# An antibody against a DUF3024 protein, edit by edit

A phenylalanine sits in a loop of our target, with side chains from both antibody chains gathered around it. The target is a DUF3024 domain-containing protein from Actinomycetes, and the binder is an antibody Fv. Every structure here is predicted, and every effect on binding is a computed judgement of the interface, not a measurement.

Target sequence: MAAIPELALRQIERWCAQRVPEHLQDRIRVECRPRGRAVTIVELRAPWSPQAGPDWSEQKIAQLRFDEFGIWSVWWADRNGKWLSYPDAPVASTPPALLAEIDRNPGGVFWG

Starting design: VH: EVTLKESGPALVKPTQTLTLTCTFSGFSLDDDEIELGWIRQPPGKALEWLANIWASDQKKYNPSLKNRLTISKDTSKNQVVLTMTNMDPVDTATYYCARIINRKIDVWGQGTMVTVSS VL: DIQMTQSPSSLSASVGDRVTITCLASEDILILLAWYQQKPGKAPKLLIYAADRLESGVPSRFSGSGSGTDYTLTISSLQPEDFATYYCQQNVRYPLTFGGGTKVEIK

The two are predicted to dock like this:
């Protein structure tokens, strides 16, 4: 099965880089993490105080999956971190439509 | 080996509720990449999709049969159940259980003929 | 809803003939189209998925092609056991929809 196309990965990376305004990036970041044929999008938040320790907290936002047919799908995480489909999610041959779906945030499933 | 077997009544009177059970074996419904669903075919006519259910208990129904369909599962018994209310003679059909993986129906049950008649 | 228009509704052909069945979708289905064979009194059987991928155990005389809205099933050399009704089906959006079927009769 083919790896994620380089152009698609750059589209996802650019989208992630644009999520958080520059003045907030010391407190909030959005990263994409490719592994195999999936790209996981996570939100990172800086510790709320020095007493909370130095580690940033992480929350799963979405996972984009590239299948054997060259079709992208989008998955969301339940409260236990399990990836779930939703039946009305778009599919597309390239990421922009799915990135737009994450921004639309239907029912708050991505950003609650 | 993967199998799907439909069970339920062969004859239903108009206005009654139809309950069909699909018993599956050879796989577990434990990942949302697998869907189980129901498709019907009136005698001599085309296939019509009715409903799908996912491991996560997400569900999707054919909107043309709005509010008449309910799909549920019992994973401890390897069963998926379809309920269809207010049956009418036009609902006479063979009802199939189906497994959907990778955007295709790869396994069909043998089907069960349901006749709706007074 | 995505409408699937299948043609012809029926055809007759001789053993050894090349048979072509078409399926038109009312909108782009991204090659997410399957073909099923159904013999009288039997459940449908998957032949082709993702427009052109042959399901395991299906004879190589069956092939699929197409993209966008236009899809084709071809039987390169019709055999007596190919007497059946053929259905296309899109799996890109709910409700899942089937073509009306093509009945293939062997002369």

HC and LC mark the binder's heavy and light chains, each numbered sequentially; residues without either label are the target's. Each variant is made from and compared with the reference, the best design so far.

## Around Ser85 and Pro87

We begin with HC Q58Y + LC L30I, and the modelled interface deteriorates sharply. In the reference, HC Gln58 in CDR-H2 hydrogen-bonds to the Ser85 backbone, while LC Leu30 rests against Val91. A bulky ring may be unable to replace that amide, but the variant has no reliable pose to inspect.

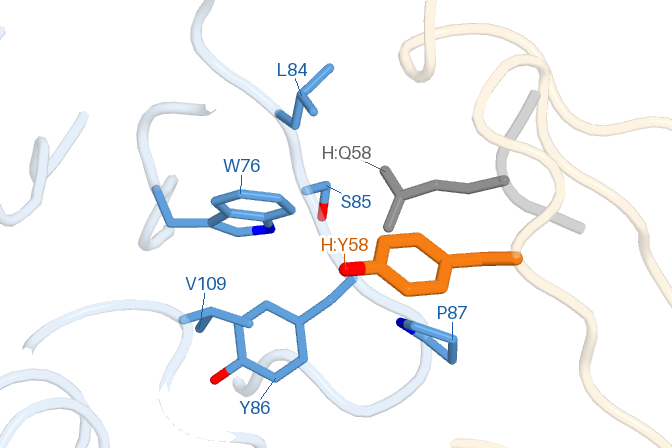
HC Q58Y near Leu84, Ser85 and Pro87, with the old side chain gray, the new one orange and target residues blue. Dashes in these pictures mark polar contacts in a single prediction; the text follows the consensus of the predictions, so the two can differ.

HC D32N + HC E33D + HC Q58Y ranks far worse. In CDR-H1, HC Asp32 normally bonds to the Ser85 backbone, HC Glu33 pairs with Arg65, and both touch Trp75. The new placement is uncertain, though a shorter acid could fall short of Arg65.

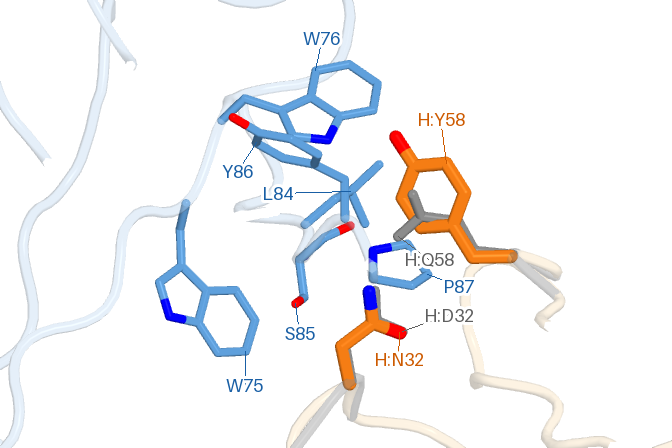
HC Q58Y + HC D32N, overlaid on the reference pose beside Trp75, Leu84 and Ser85.

HC E33W + HC Q58W + LC Y94V is expected to be a much weaker binder. Large rings replace the polar partners of Arg65 and Ser85, and Pro87 loses a neighbouring tyrosine. Any of these could explain why no convincing complex emerges.

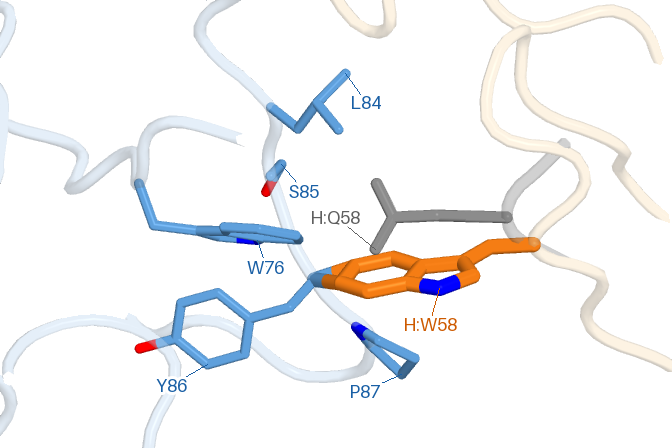
HC Q58W beside Leu84, Ser85 and Pro87.

HC S56M + HC K60R + LC Y49M is far inferior by the score. The original residues touch Leu84, Pro87 and our phenylalanine, Phe69, respectively, and HC Lys60 also forms a salt bridge with Asp88. Arginine preserves that charge, yet this combination cannot be placed reliably.

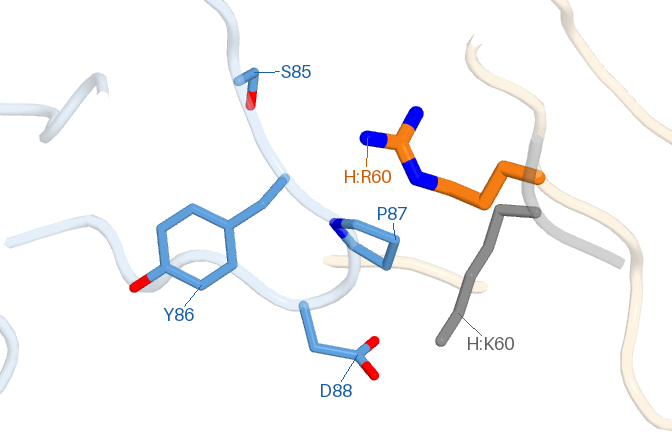
HC K60R beside Pro87 and Asp88.

## Around Phe69 and Val91

With HC R103Y + HC K104R + LC L33V, the modelled interface improves, making this the reference. In CDR-H3, HC Arg103 only grazes Val91, whereas tyrosine lies against both Phe69 and Val91, plausibly suiting this nonpolar patch. LC Leu30 also gains Ala92. The other edited positions make no stable target contact but may contribute indirectly.

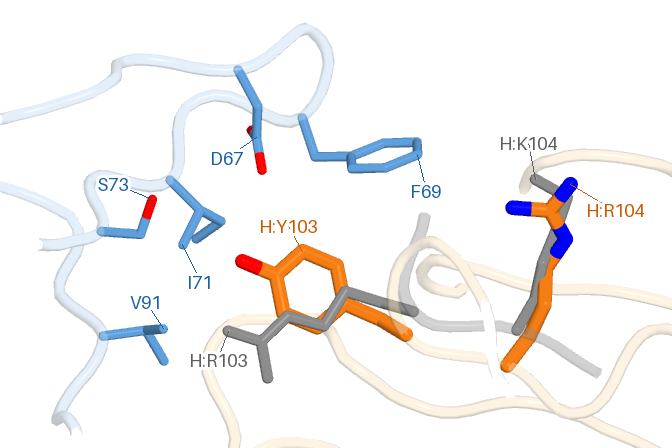
HC R103Y + HC K104R near Asp67, Phe69 and Val91.

HC Y103R + LC L30I ranks about the same, so the reference stays. The restored arginine bonds to the Ala89 backbone, LC Ile30 adds Ile71, and LC Leu32 gains Val91, while LC Arg53 loses its bond to the Glu68 backbone. These exchanges may cancel, so tyrosine is not clearly essential. Isoleucine seems tolerated, which points to HC Q58Y as our first variant's problem.

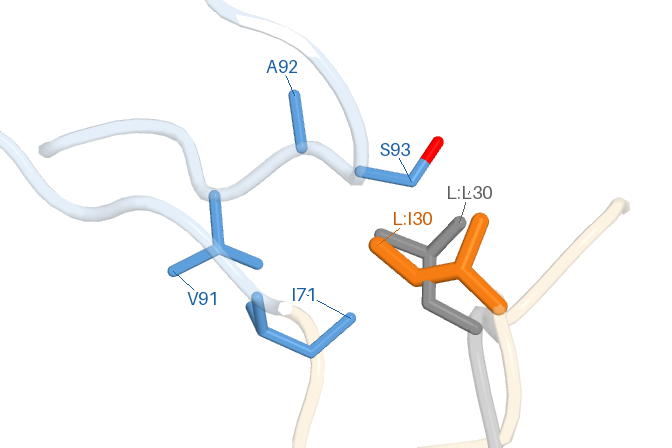
LC L30I beside Ile71, Val91 and Ala92.

Next comes HC S28P + HC L29F + LC R53K, and the modelled interaction gets stronger. All three edits carry forward. In CDR-L2, lysine keeps the Phe69 contact but gives up arginine's hydrogen bond and salt bridge with Glu68, which hardly explains a gain. The HC positions have no steady target partner but might reshape CDR-H1, where HC Asp32 now nestles against Ser85. Meanwhile, HC Gln58 loses Tyr86.

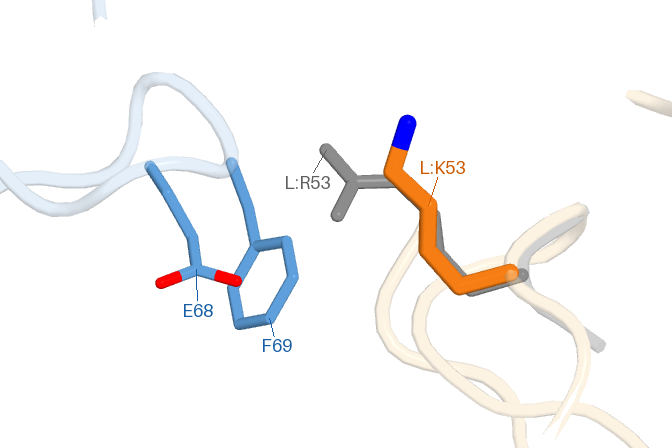
LC R53K beside Glu68 and Phe69.

## Along the loop from Ser85 to Ala92

HC D32T + HC Q58N + LC K53I ranks much worse. Both hydrogen-bonding partners of the Ser85 backbone change, along with a neighbour of Phe69. Backbone bonds demand precise reach, which threonine and asparagine may lack, although the pose is too uncertain to tell.

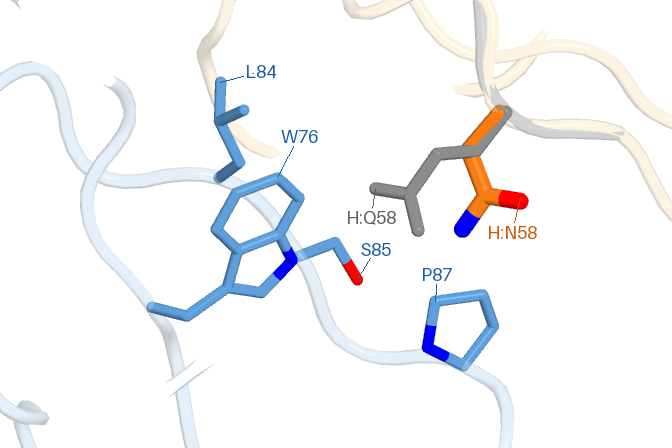
HC Q58N, overlaid on the reference pose near Ser85 and Pro87.

With HC N102D + LC L30H + LC Y94M, the modelled interaction gets far weaker. Histidine replaces a leucine lying against Val91 and Ala92, while the other two original residues only brush Phe69 and Pro87. Added polarity near nonpolar surfaces may be costly, but no dependable pose confirms it.

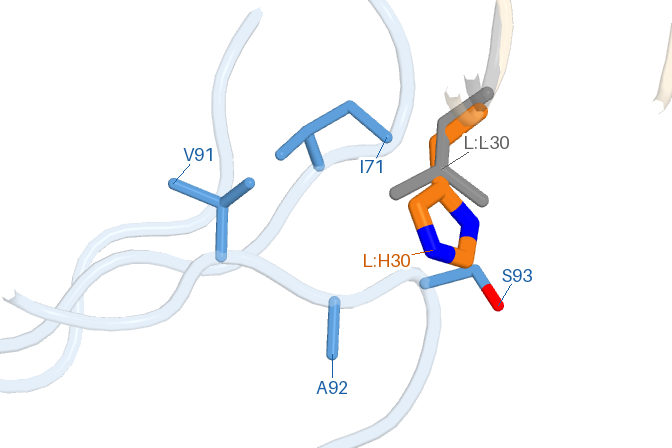
LC L30H near Ile71, Val91 and Ala92.

For HC Q58R + HC K60R, we get a much inferior score. The binder has no clear placement, despite extra positive charge near Asp88. Perhaps the Ser85 hydrogen bond and Asp88 salt bridge need the slimmer shapes of glutamine and lysine.

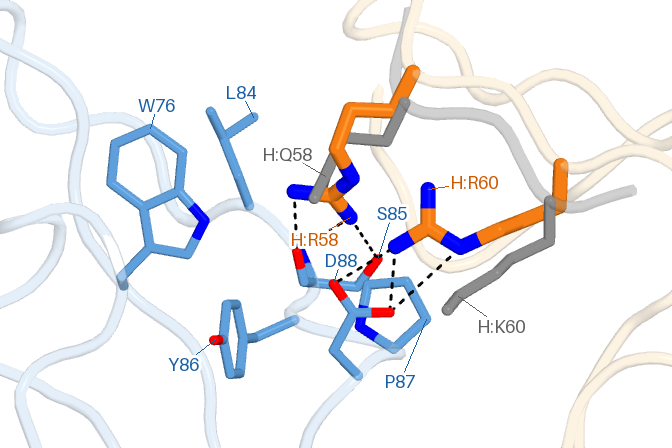
HC Q58R + HC K60R beside Ser85, Pro87 and Asp88.

## The strand carrying Lys82 and Leu84

HC D30S + HC S56E is expected to be a far weaker binder. HC Glu56 keeps the Leu84 contact and adds a salt bridge with Lys82. However, the backbone bond from HC position 30 to Lys82 disappears, and HC Asp32 loses its hold on Leu84 and Ser85. The new charge pair apparently cannot repay those losses.

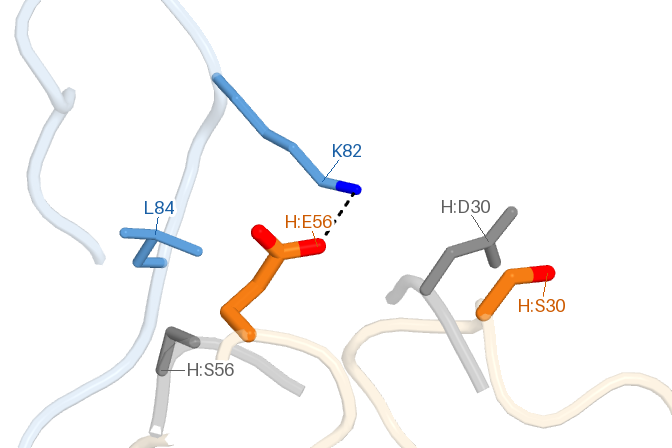
HC S56E + HC D30S beside Lys82 and Leu84.

With HC D30F + LC I31V, the modelled interface deteriorates greatly. The bond to Lys82 survives, since it uses the binder's backbone. The smaller LC Val31 loses a faint touch on Phe69, HC Asp32 loses packing against Ser85, and HC Gln58 regains Tyr86. These modest changes do not explain so large a drop.

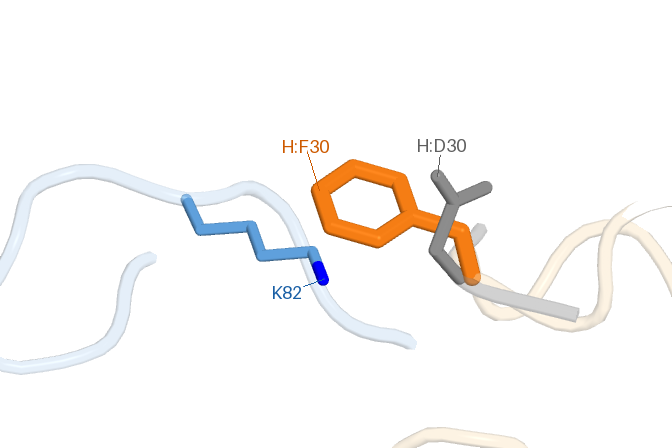
HC D30F beside Lys82.

## Across the face, from Pro87 to Phe69

HC K60W + HC N102V ranks far below the reference. Tryptophan cannot replace lysine's salt bridge with Asp88, and valine removes an amide near Phe69. The lost charge is a plausible cause, but without a trustworthy pose it remains a guess.

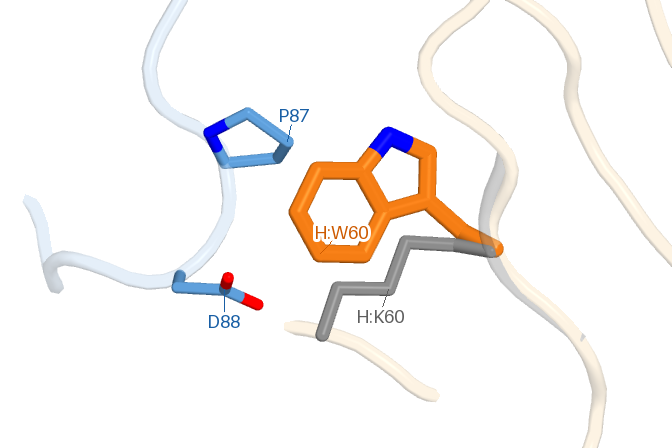
HC K60W, overlaid on the reference pose beside Pro87 and Asp88.

HC S56E + LC Y94F makes the modelled interaction much weaker. In CDR-L3, phenylalanine meets Pro87 more fully, and HC Glu56 again pairs with Lys82, but HC Asp32 loses packing against Trp75, Leu84 and Ser85. Both variants with this glutamate disturb HC Asp32, suggesting that the bridge comes at the expense of CDR-H1.

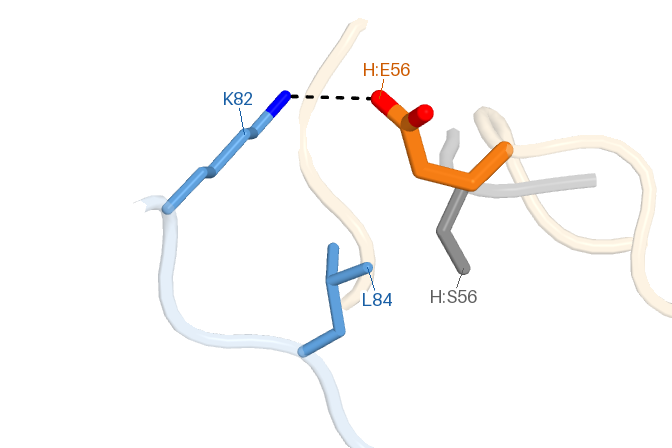
HC S56E near Lys82 and Leu84.

HC W54F + HC Q58R + HC Y103R is greatly inferior by the score. It shrinks the ring on Pro87, replaces the amide at Ser85 and removes a tyrosine that now also bonds to Asp67. The pose is unresolved, but earlier tolerance of HC Arg103 casts more suspicion on the CDR-H2 edits.

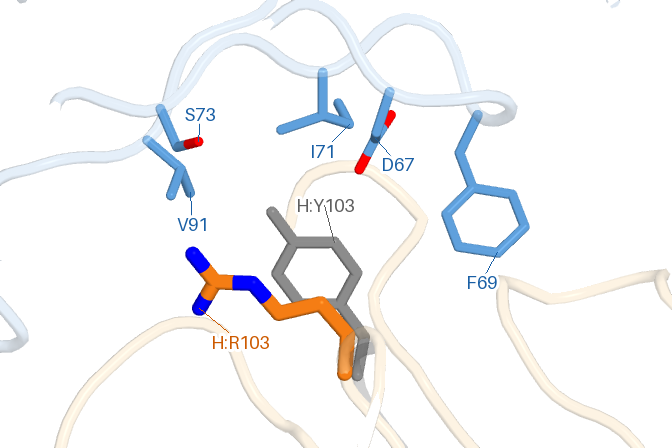
HC Y103R near Asp67, Phe69 and Val91.

HC E33D + HC W54S + LC Y49K ranks far worse. It shortens the partner of Arg65, strips a ring from beside Pro87 and puts a charge next to Phe69. Each could hurt, and there is no credible pose to help separate them.

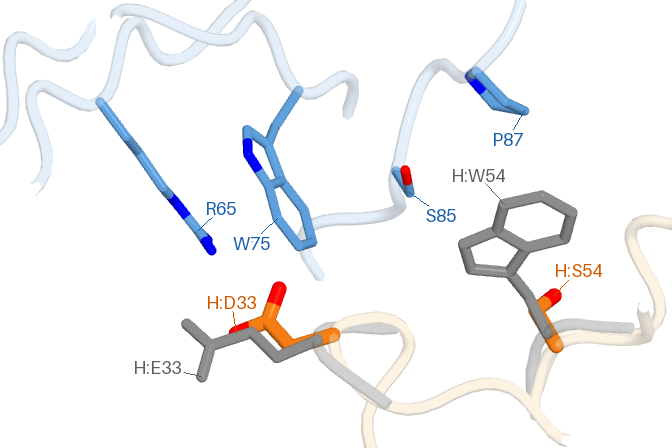
HC E33D + HC W54S, overlaid on the reference pose near Arg65, Trp75 and Pro87.

LC Y49V + LC V92I is expected to be a stronger binder and becomes the reference. The framework valine still touches Phe69, while LC Ile92 loses its predecessor's slight contact with Val91. The pose shifts: HC Asn102 now bonds to Asp67 and lies against Ile71 and Val91. In exchange, HC Asp30 releases Lys82, HC Ser56 leaves Leu84, and HC Tyr103 leaves Phe69. A smaller nonpolar neighbour for Phe69 may let CDR-H3 settle differently, though neither edit is tested alone.

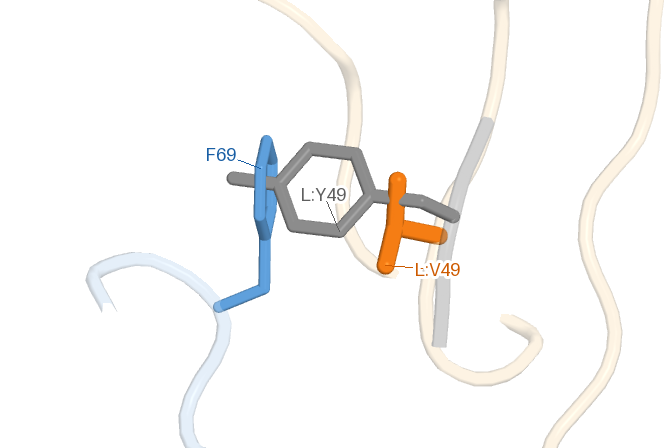
LC Y49V beside Phe69, with the old binder overlaid on the new pose.

## The whole interface

That variant is the overall best and ranks far better than the start. It carries HC S28P + HC L29F + HC R103Y + HC K104R, together with LC L33V + LC Y49V + LC R53K + LC V92I.

Final design: VH: EVTLKESGPALVKPTQTLTLTCTFSGFPFDDDEIELGWIRQPPGKALEWLANIWASDQKKYNPSLKNRLTISKDTSKNQVVLTMTNMDPVDTATYYCARIINYRIDVWGQGTMVTVSS VL: DIQMTQSPSSLSASVGDRVTITCLASEDILILVAWYQQKPGKAPKLLIVAADKLESGVPSRFSGSGSGTDYTLTISSLQPEDFATYYCQQNIRYPLTFGGGTKVEIK

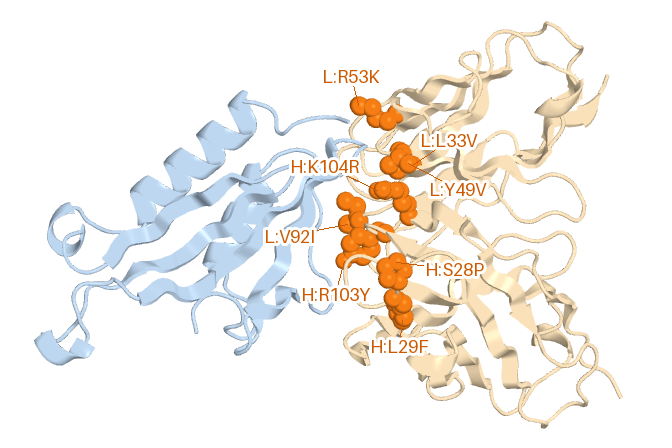
The final complex, with the target pale blue, the binder pale orange and side chains that differ from the start as orange spheres.

So what does this target want? The predictions favor nonpolar cover for Phe69, Ile71 and Val91, supplied by LC Val49, LC Ala50, LC Leu32 and the ring of HC Tyr103. Beside that patch, Asp67 takes a hydrogen bond from HC Asn102 and a salt bridge from HC Arg104, which also touches Phe69.

They also favor precise polar partners: acids at HC positions 31 and 33 for Arg65, HC Asp32 and HC Gln58 for the Ser85 backbone, and HC Lys60 for Asp88. LC Glu55 remains close to Glu68, a possible repulsion that goes untested.

Because the edits come in groups, the warnings are inferences. Still, every variant that replaces HC Asp32, HC Glu33, HC Gln58 or HC Lys60 ranks far worse, even with similar side chains, as do those replacing HC Asp30, HC Trp54, HC Ser56, HC Asn102 or LC Tyr94. The predictions favor keeping these residues, and avoiding a salt bridge to Lys82 that comes at the cost of the contacts around Ser85.